Changing a nanobody against the Ig-like domain of alpha-protein kinase 3

The target is the Ig-like domain of human alpha-protein kinase 3: PQVIRKIRVEQFPDASGSLKLWCQFFNILSDSVLTWAKDQRPVGEVGRSAGDEGPAALAIVQASPVDCGVYRCTIHNEHGSASTDFCLS

The starting nanobody, numbered sequentially along its chain, is: QVQLQESGGGLVQAGGSLRLSCAASGTITRVAAMGWYRQAPGKEREFVAAIYARGIADYADSVKGRFTISRDNAKNTVYLQMNSLKPEDTAVYYCAVFIQRGGTLGADDYWGQGTQVTVSS

Predicted starting complex, target first:
Amino acid sequence: PQVIRKIRVEQFPDASGSLKLWCQFFNILSDSVLTWAKDQRPVGEVGRSAGDEGPAALAIVQASPVDCGVYRCTIHNEHGSASTDFCLS
Amino acid sequence: QVQLQESGGGLVQAGGSLRLSCAASGTITRVAAMGWYRQAPGKEREFVAAIYARGIADYADSVKGRFTISRDNAKNTVYLQMNSLKPEDTAVYYCAVFIQRGGTLGADDYWGQGTQVTVSS
């Protein structure tokens, strides 16, 4: 698999202060696992079917200074892995 | 509530091997990952290895190829097989469990009390 879009951050359209980190992978030839980590601490895991090349997203509810850190999203399958990092400050 | 009990630490000669175990008890649902972290004297706690619920393992560069993380889902136990140990591996090793709160939001982390690993030259 390959990173087609590196992690980027968007604000939710409401006034909640919540953030959405998202990225996108391409060439997903087999069933895969997406992992999210913050500062090398796991924060989430989700399965991804072969061919599902839609966005991978992480929501941060009411973001605050404690949410700063290096976020990494990785996709892994039998054909390899790909990851992208983002430093949220 | 999650309680973690590490075991398997000790003193070993450089080049030797140790196997750490960590048993988790309590309410073990929606586990995102289990892992090992270590803290050497005068240093900050650092990542060693983690194994995700679906079996993906991740390692710090400094231990890749020498350490192997595995888990026994029936016993809610994670293991760290440490081979080719070096004096630089000397540290207190902590087990951690990361419980996903739901969806893509963060996780609650639970930590053991640590087990000492000492590698003599």

Every structure and binding effect here is a prediction from computer-built interfaces, not a measurement.

What does G106Q do? The binder's Gly106, in the CDR3 loop, only grazes the target's Val43.

Result: The candidate is a far better predicted binder and becomes the working design. Gln106 rests against the target's Ile60 and hydrogen-bonds to Asp67 and the Val61 backbone, while the binder's Gln100 gains contact with Val43 and Gly44. The new amide probably anchors the loop through polar groups that glycine cannot reach.

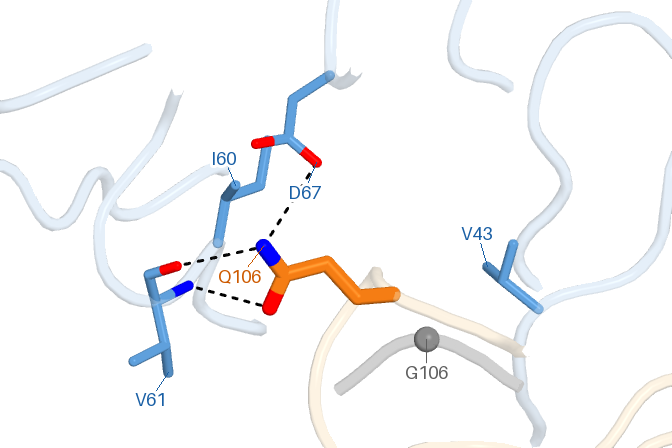
G106Q near target Val43, Ile60, Val61 and Asp67, with the old side chain gray, the new one orange and target residues blue. Each close-up shows one of several predicted models, with close polar atoms joined by dashes; the description keeps to bonds found in a majority of the models.

How does F98L/L105D fare? In CDR3, Phe98 lies against the target's Arg41 and Pro42. Leu105 nestles among target Leu21, Trp36, Leu58, Ile60 and Tyr71, and forms a backbone hydrogen bond with Ala59.

Result: It underperforms badly in silico, with no reliable binding pose. Burying a charge in that hydrophobic pocket is likely costly, though losing the aromatic ring at 98 may matter too.

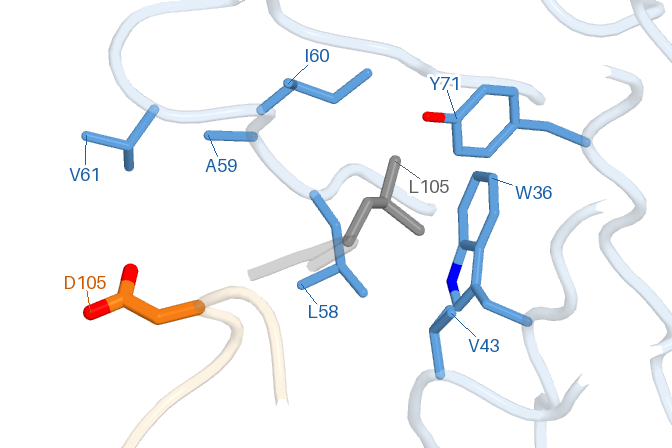
L105D, overlaid on the earlier design's pose, near target Trp36, Leu58, Ile60 and Tyr71.

And L105G, which removes the side chain from that same target pocket?

Result: This is a poorer predicted binder. Gly105 merely brushes the target's Val43, Leu58, Ala59 and Tyr71, and the backbone bond to Ala59 is gone. The pocket appears to need a nonpolar occupant.

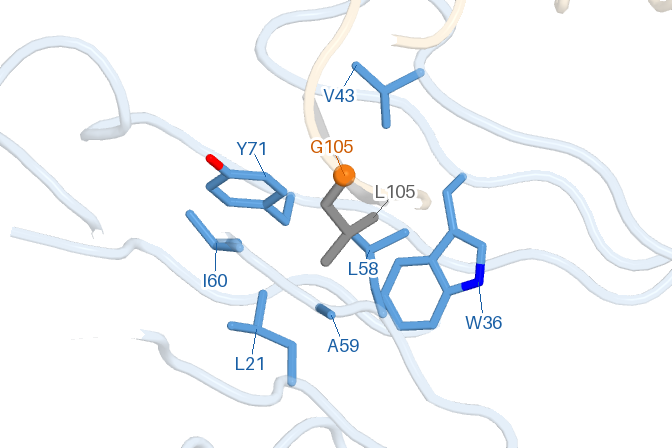
L105G among target Leu21, Trp36, Leu58, Ile60 and Tyr71.

What comes of Y52R/T104A? Tyr52, in CDR2, covers the target's Thr35, Pro42 and Glu45, while Thr104 in CDR3 only skims Val43, Leu58, Ala59 and Val61.

Result: The pair underperforms by a wide margin in silico, and its placement is uncertain. Arginine might seem a partner for Glu45, but it may be a poor replacement for a flat ring against proline. The part played by Ala104 cannot be separated.

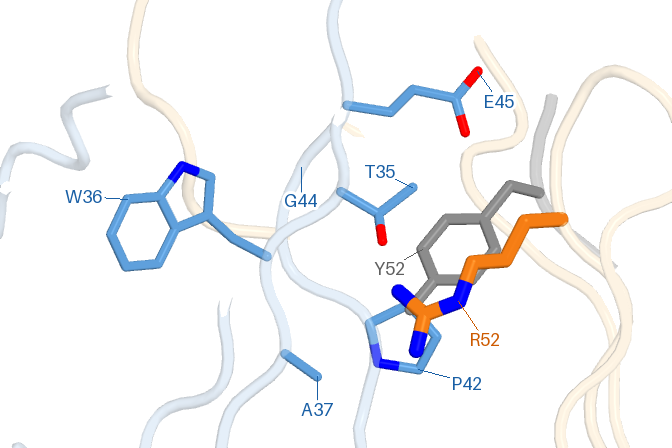
Y52R beside target Thr35, Pro42 and Glu45.

Where does I56T/Q106G lead? Ile56, in CDR2, touches the target's Val33, Thr35 and His76, and Gln106 holds onto Ile60, Val61 and Asp67.

Result: To a much poorer predicted binder, without a dependable pose. Restoring glycine gives up the earlier gain. Since the starting design docks with Gly106, the smaller, more polar Thr56 may add damage of its own.

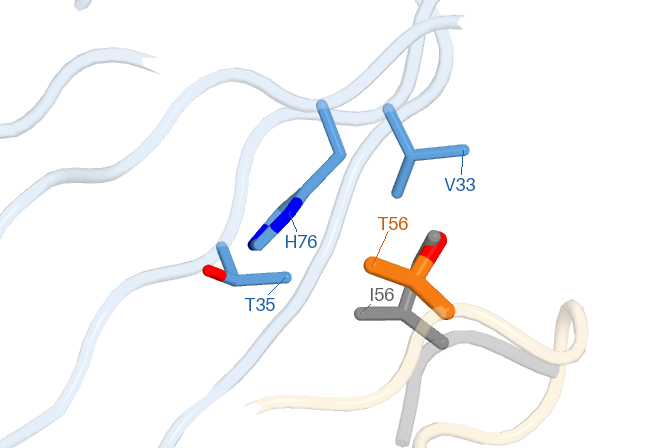
I56T next to target Val33, Thr35 and His76.

What about Y52T/I56V? Both positions are in CDR2, with Tyr52 on the target's Thr35, Pro42 and Glu45, and Ile56 on Val33, Thr35 and His76.

Result: In silico the candidate underperforms heavily and finds no convincing pose. Shortening both side chains plausibly leaves too little surface against the target's strands, though neither substitution can be singled out.

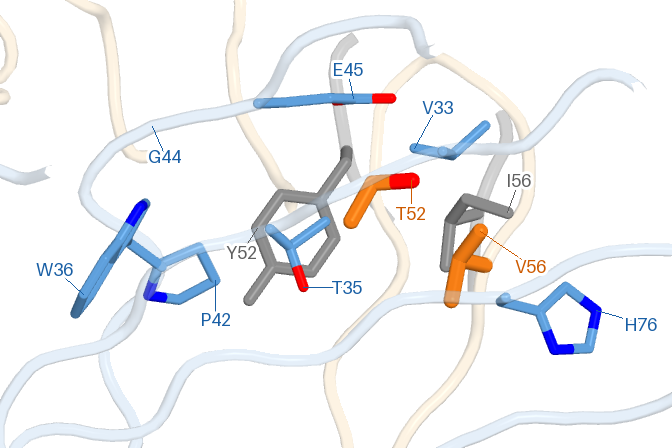
Y52T/I56V with target Val33, Thr35, Pro42, Glu45 and His76.

How does L105V/D109E compare? Leu105 fills the target's hydrophobic pocket, and Asp109, also in CDR3, forms a salt bridge with the target's Arg41.

Result: It outperforms the working design in silico and replaces it. Val105 contacts the target's Val43, Leu58, Ile60 and Tyr71 and keeps the Ala59 backbone bond, but no longer reaches Leu21 or Trp36. Glu109 preserves the salt bridge. The binder's Gln100 gains a hydrogen bond to the Glu45 backbone, while Gln106 loses its bond to Asp67. A compact pocket residue or a longer acid may let the loop settle more comfortably, but the credit belongs to the pair.

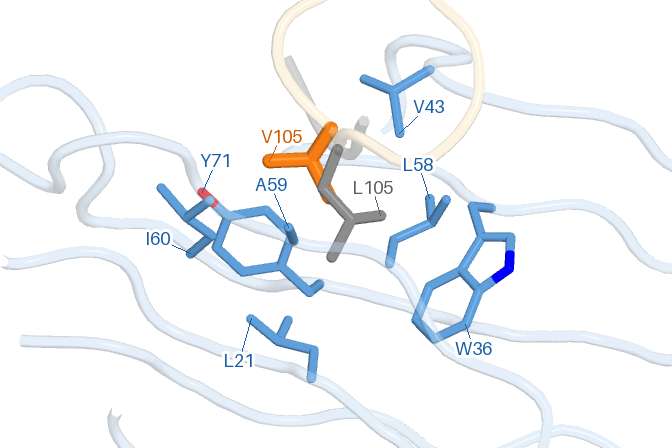
L105V among target Leu21, Trp36, Val43, Leu58, Ile60 and Tyr71.

What happens with A33L/V105L? Ala33, in CDR1, sits on the target's Pro42, and Val105 lies against Val43, Leu58, Ile60 and Tyr71.

Result: Predicted binding is about level, so the working design stays. Leu33 extends to the target's Val43 and Gly44, and Leu105 regains Leu21 and Trp36. However, the binder's Ala32 leaves Gly44 and its Thr104 loses a hydrogen bond to the Ala59 backbone. Gains and losses may cancel.

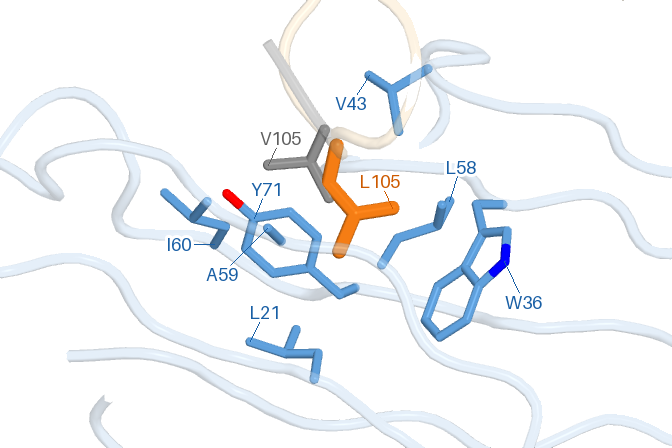
V105L with target Leu21, Trp36, Val43, Leu58, Ile60 and Tyr71.

What does A33L do alone, replacing the small side chain on the target's Pro42?

Result: It makes a far poorer predicted binder. Leu33 again reaches the target's Val43 and Gly44, but the binder's Ala32 loses Gly44 and its Gln100 loses the bond to the Glu45 backbone. The added bulk may displace its neighbors. Leu105 evidently offsets this cost in the previous candidate, a reminder that a substitution's effect depends on its company.

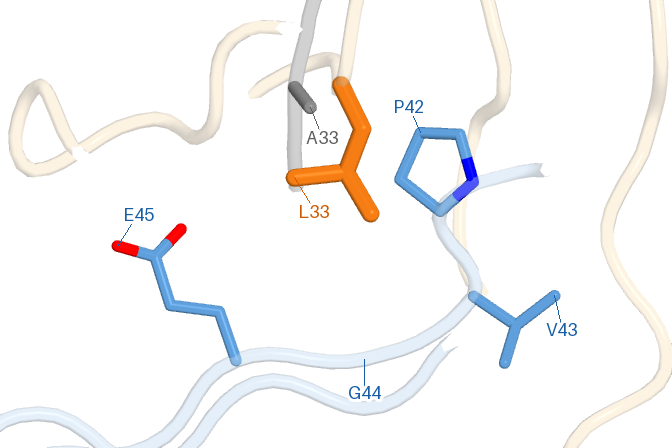
A33L against target Pro42, Val43, Gly44 and Glu45.

How about Q100R/Q106L? Gln100 touches the target's Gly44 and hydrogen-bonds to the Glu45 backbone. Gln106 rests on Ile60 and Val61 and hydrogen-bonds to the Val61 backbone.

Result: The candidate underperforms sharply in silico. Arg100 only brushes target residues Val43 to Glu45, Leu106 has just glancing contact with Lys38 and Asp67, and the binder's Gly103 loses its backbone bond to Ala59. Removing both amides probably loosens CDR3.

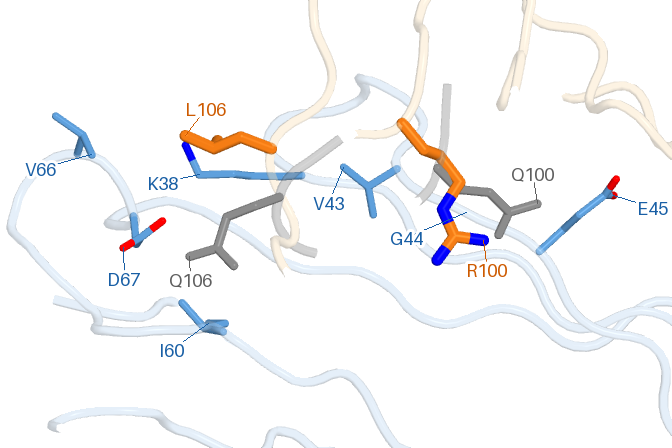
Q100R/Q106L near target Lys38, Val43, Gly44, Glu45, Ile60 and Asp67.

What follows from R54S? Arg54, in CDR2, stretches over the target's Val33, Glu45, Val46 and Gly47, holding Glu45 with both a salt bridge and a backbone hydrogen bond.

Result: A poorer predicted binder emerges. Ser54 still touches Val33 and hydrogen-bonds to Glu45, but it loses the charge pairing and the contacts with Val46 and Gly47. Arginine's length and charge both seem useful here.

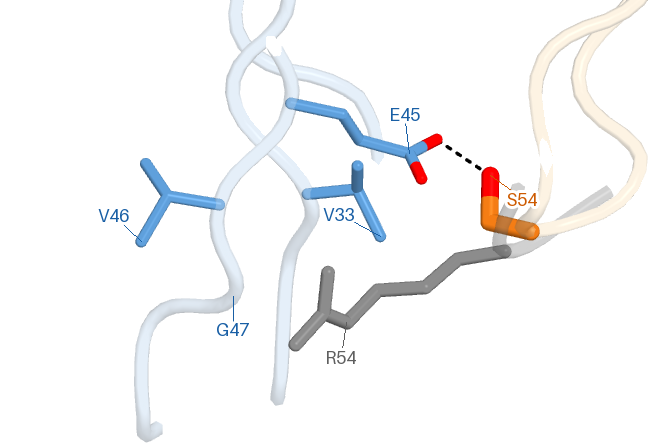
R54S beside target Val33, Glu45, Val46 and Gly47.

What is the effect of G103L/E109G? Gly103, in CDR3, pairs backbone to backbone with the target's Ala59, and Glu109 pairs with Arg41.

Result: In silico it underperforms by a large margin. Leu103 keeps the backbone bond, but Gly109 makes no lasting contact with the target. The binder's Thr104 also loses its bond to Ala59, and Val105 slips off Val43. A missing salt bridge and a disturbed loop could both contribute.

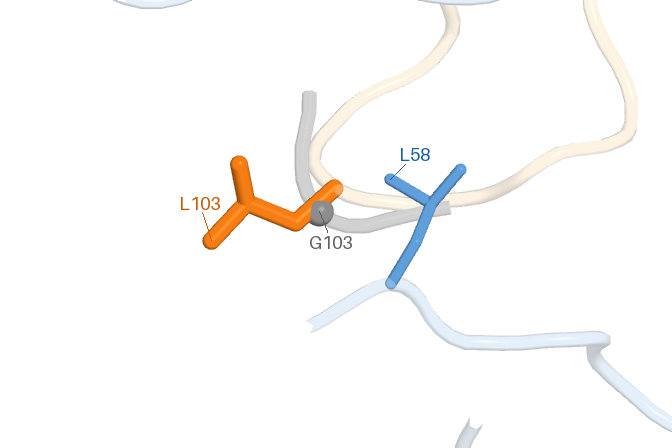
G103L next to target Leu58.

How does A50L/V105F turn out? Ala50, in CDR2, scarcely meets the target's Pro42, while Val105 occupies the hydrophobic pocket.

Result: It is a much poorer predicted binder, and no trustworthy pose is found. A rigid ring may not fit where leucine and valine do, or Leu50 may crowd Pro42.

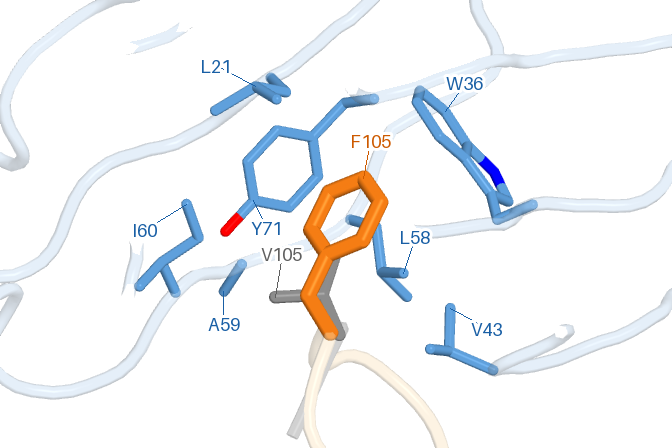
V105F among target Leu21, Trp36, Leu58, Ile60 and Tyr71.

What does T104I/A107Y bring? In CDR3, Thr104 hydrogen-bonds to the backbone of the target's Ala59, and Ala107 touches Val43.

Result: The pair underperforms severely in silico. Ile104 contacts the target's Val61 but has no hydroxyl to offer Ala59. Tyr107 stays on Val43, while the binder's Gln100 loses its hold on Gly44 and Eu45. The bulkier residues may push the loop out of position.

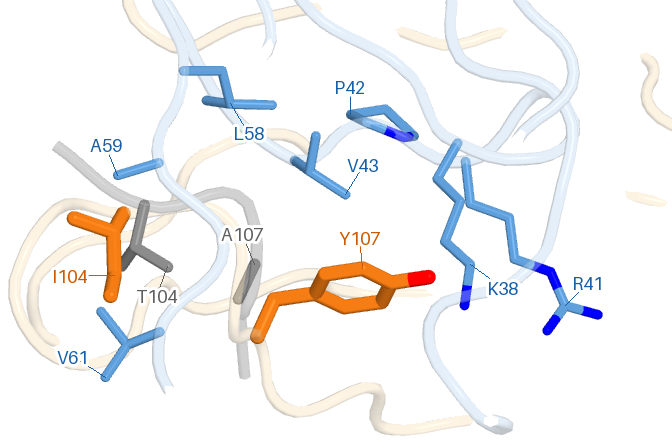
T104I/A107Y near target Arg41, Val43, Ala59 and Val61.

And F98D/V105M? Phe98 leans on the target's Arg41 and Pro42, and Val105 on Val43, Leu58, Ile60 and Tyr71.

Result: This candidate is a far poorer predicted binder, with no well-defined pose. Aspartate could in principle pair with Arg41, but it cannot cover Pro42 as a ring does. Both candidates lacking Phe98 also change position 105, so the ring's importance remains an inference.

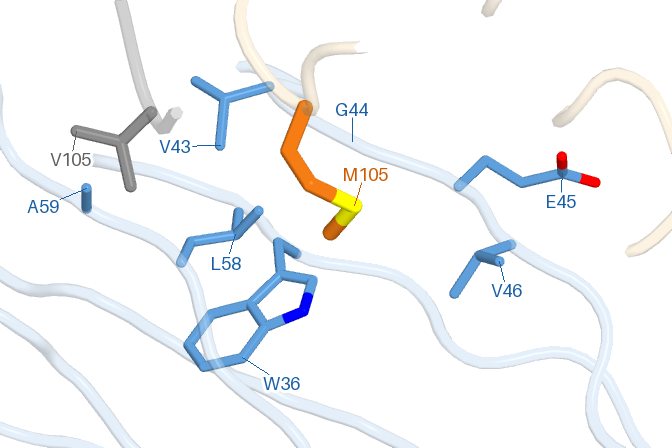
V105M, overlaid on the earlier design's pose, near target Trp36, Val43, Leu58 and Ala59.

What about G103L by itself, at the glycine whose backbone bonds to the target's Ala59?

Result: It underperforms in silico, though less than it does with E109G, which suggests that the Arg41 salt bridge is worth keeping. Leu103 retains the backbone bond and reaches the target's Val46. Yet the binder's Thr104 loses its bond to Ala59, and Val105 leaves Val43 and Leu58. Glycine may allow a loop shape that seats these neighbors.

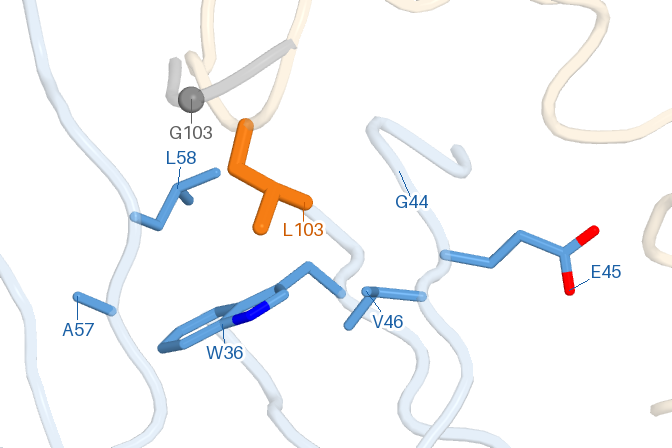
G103L near target Trp36, Val46, Ala57 and Leu58.

What does V105I do, adding a carbon to the valine that sits against the target's Val43, Leu58, Ile60 and Tyr71?

Result: Ile105 gives a far poorer predicted binder. It keeps valine's contacts and adds the target's Trp36 and Ala59, while the binder's Thr104 trades its Ala59 hydrogen bond for contact with Val61. These changes do not readily explain so large a drop. Leucine is the same size and is tolerated in other candidates, so exact shape may matter.

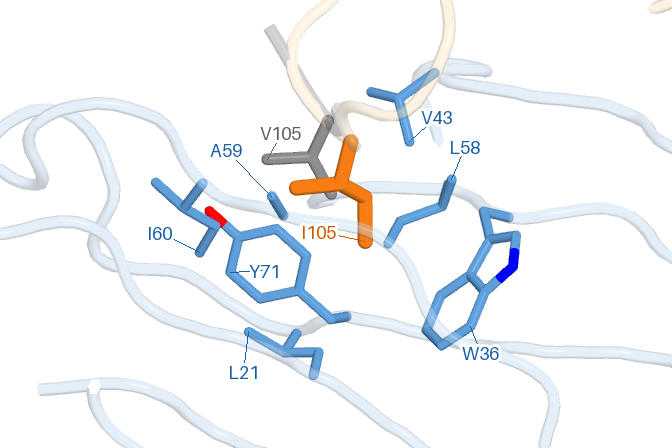
V105I among target Trp36, Val43, Leu58, Ala59, Ile60 and Tyr71.

The best design overall carries L105V/G106Q/D109E. It is a far better predicted binder than the starting nanobody, and its interface is modelled with confidence.

Its sequence is: QVQLQESGGGLVQAGGSLRLSCAASGTITRVAAMGWYRQAPGKEREFVAAIYARGIADYADSVKGRFTISRDNAKNTVYLQMNSLKPEDTAVYYCAVFIQRGGTVQADEYWGQGTQVTVSS

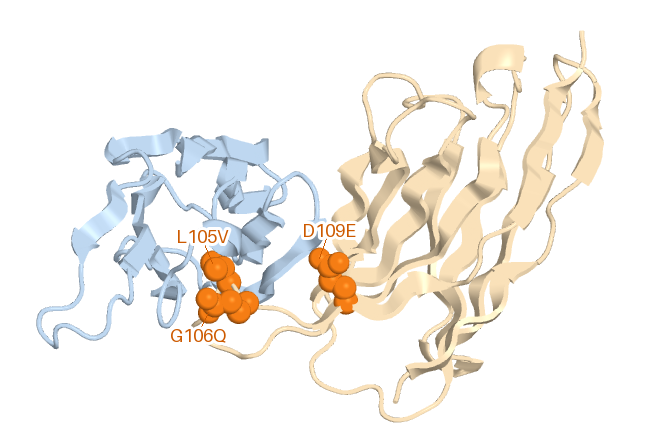
The whole final complex, with the target pale blue, the binder pale orange and the side chains that differ from the start as orange spheres.

So what does this target want from a binder? The predictions favor a CDR3 that lies along the target's Ala59 to Val61. Gly103 and Val105 pair with the Ala59 backbone, Thr104 adds a hydrogen bond, and Val105 fills the pocket lined by Val43, Leu58, Ile60 and Tyr71, where leucine is also workable. Glutamine at binder position 106, bonding to the Val61 backbone, is the clearest single gain. Gln100 supplies an amide for the Glu45 backbone, and an acid at 109 meets Arg41.

Around the target's Pro42 and Glu45, the predictions favor a small residue at binder position 33 and a long, positive Arg54. They also support keeping the rings of Tyr52 and Phe98, the nonpolar Ile56 and the small Ala50 and Ala107, although these are only changed in pairs. Framework residues Tyr37 and Phe47 contact the target's Gln40 and go untested.

The predictions argue against emptying the pocket at 105, placing isoleucine or, probably, a charge there, removing the CDR3 amides, and adding bulk at 33 or 103 alone. A larger side chain often gains contacts of its own while its neighbors lose theirs.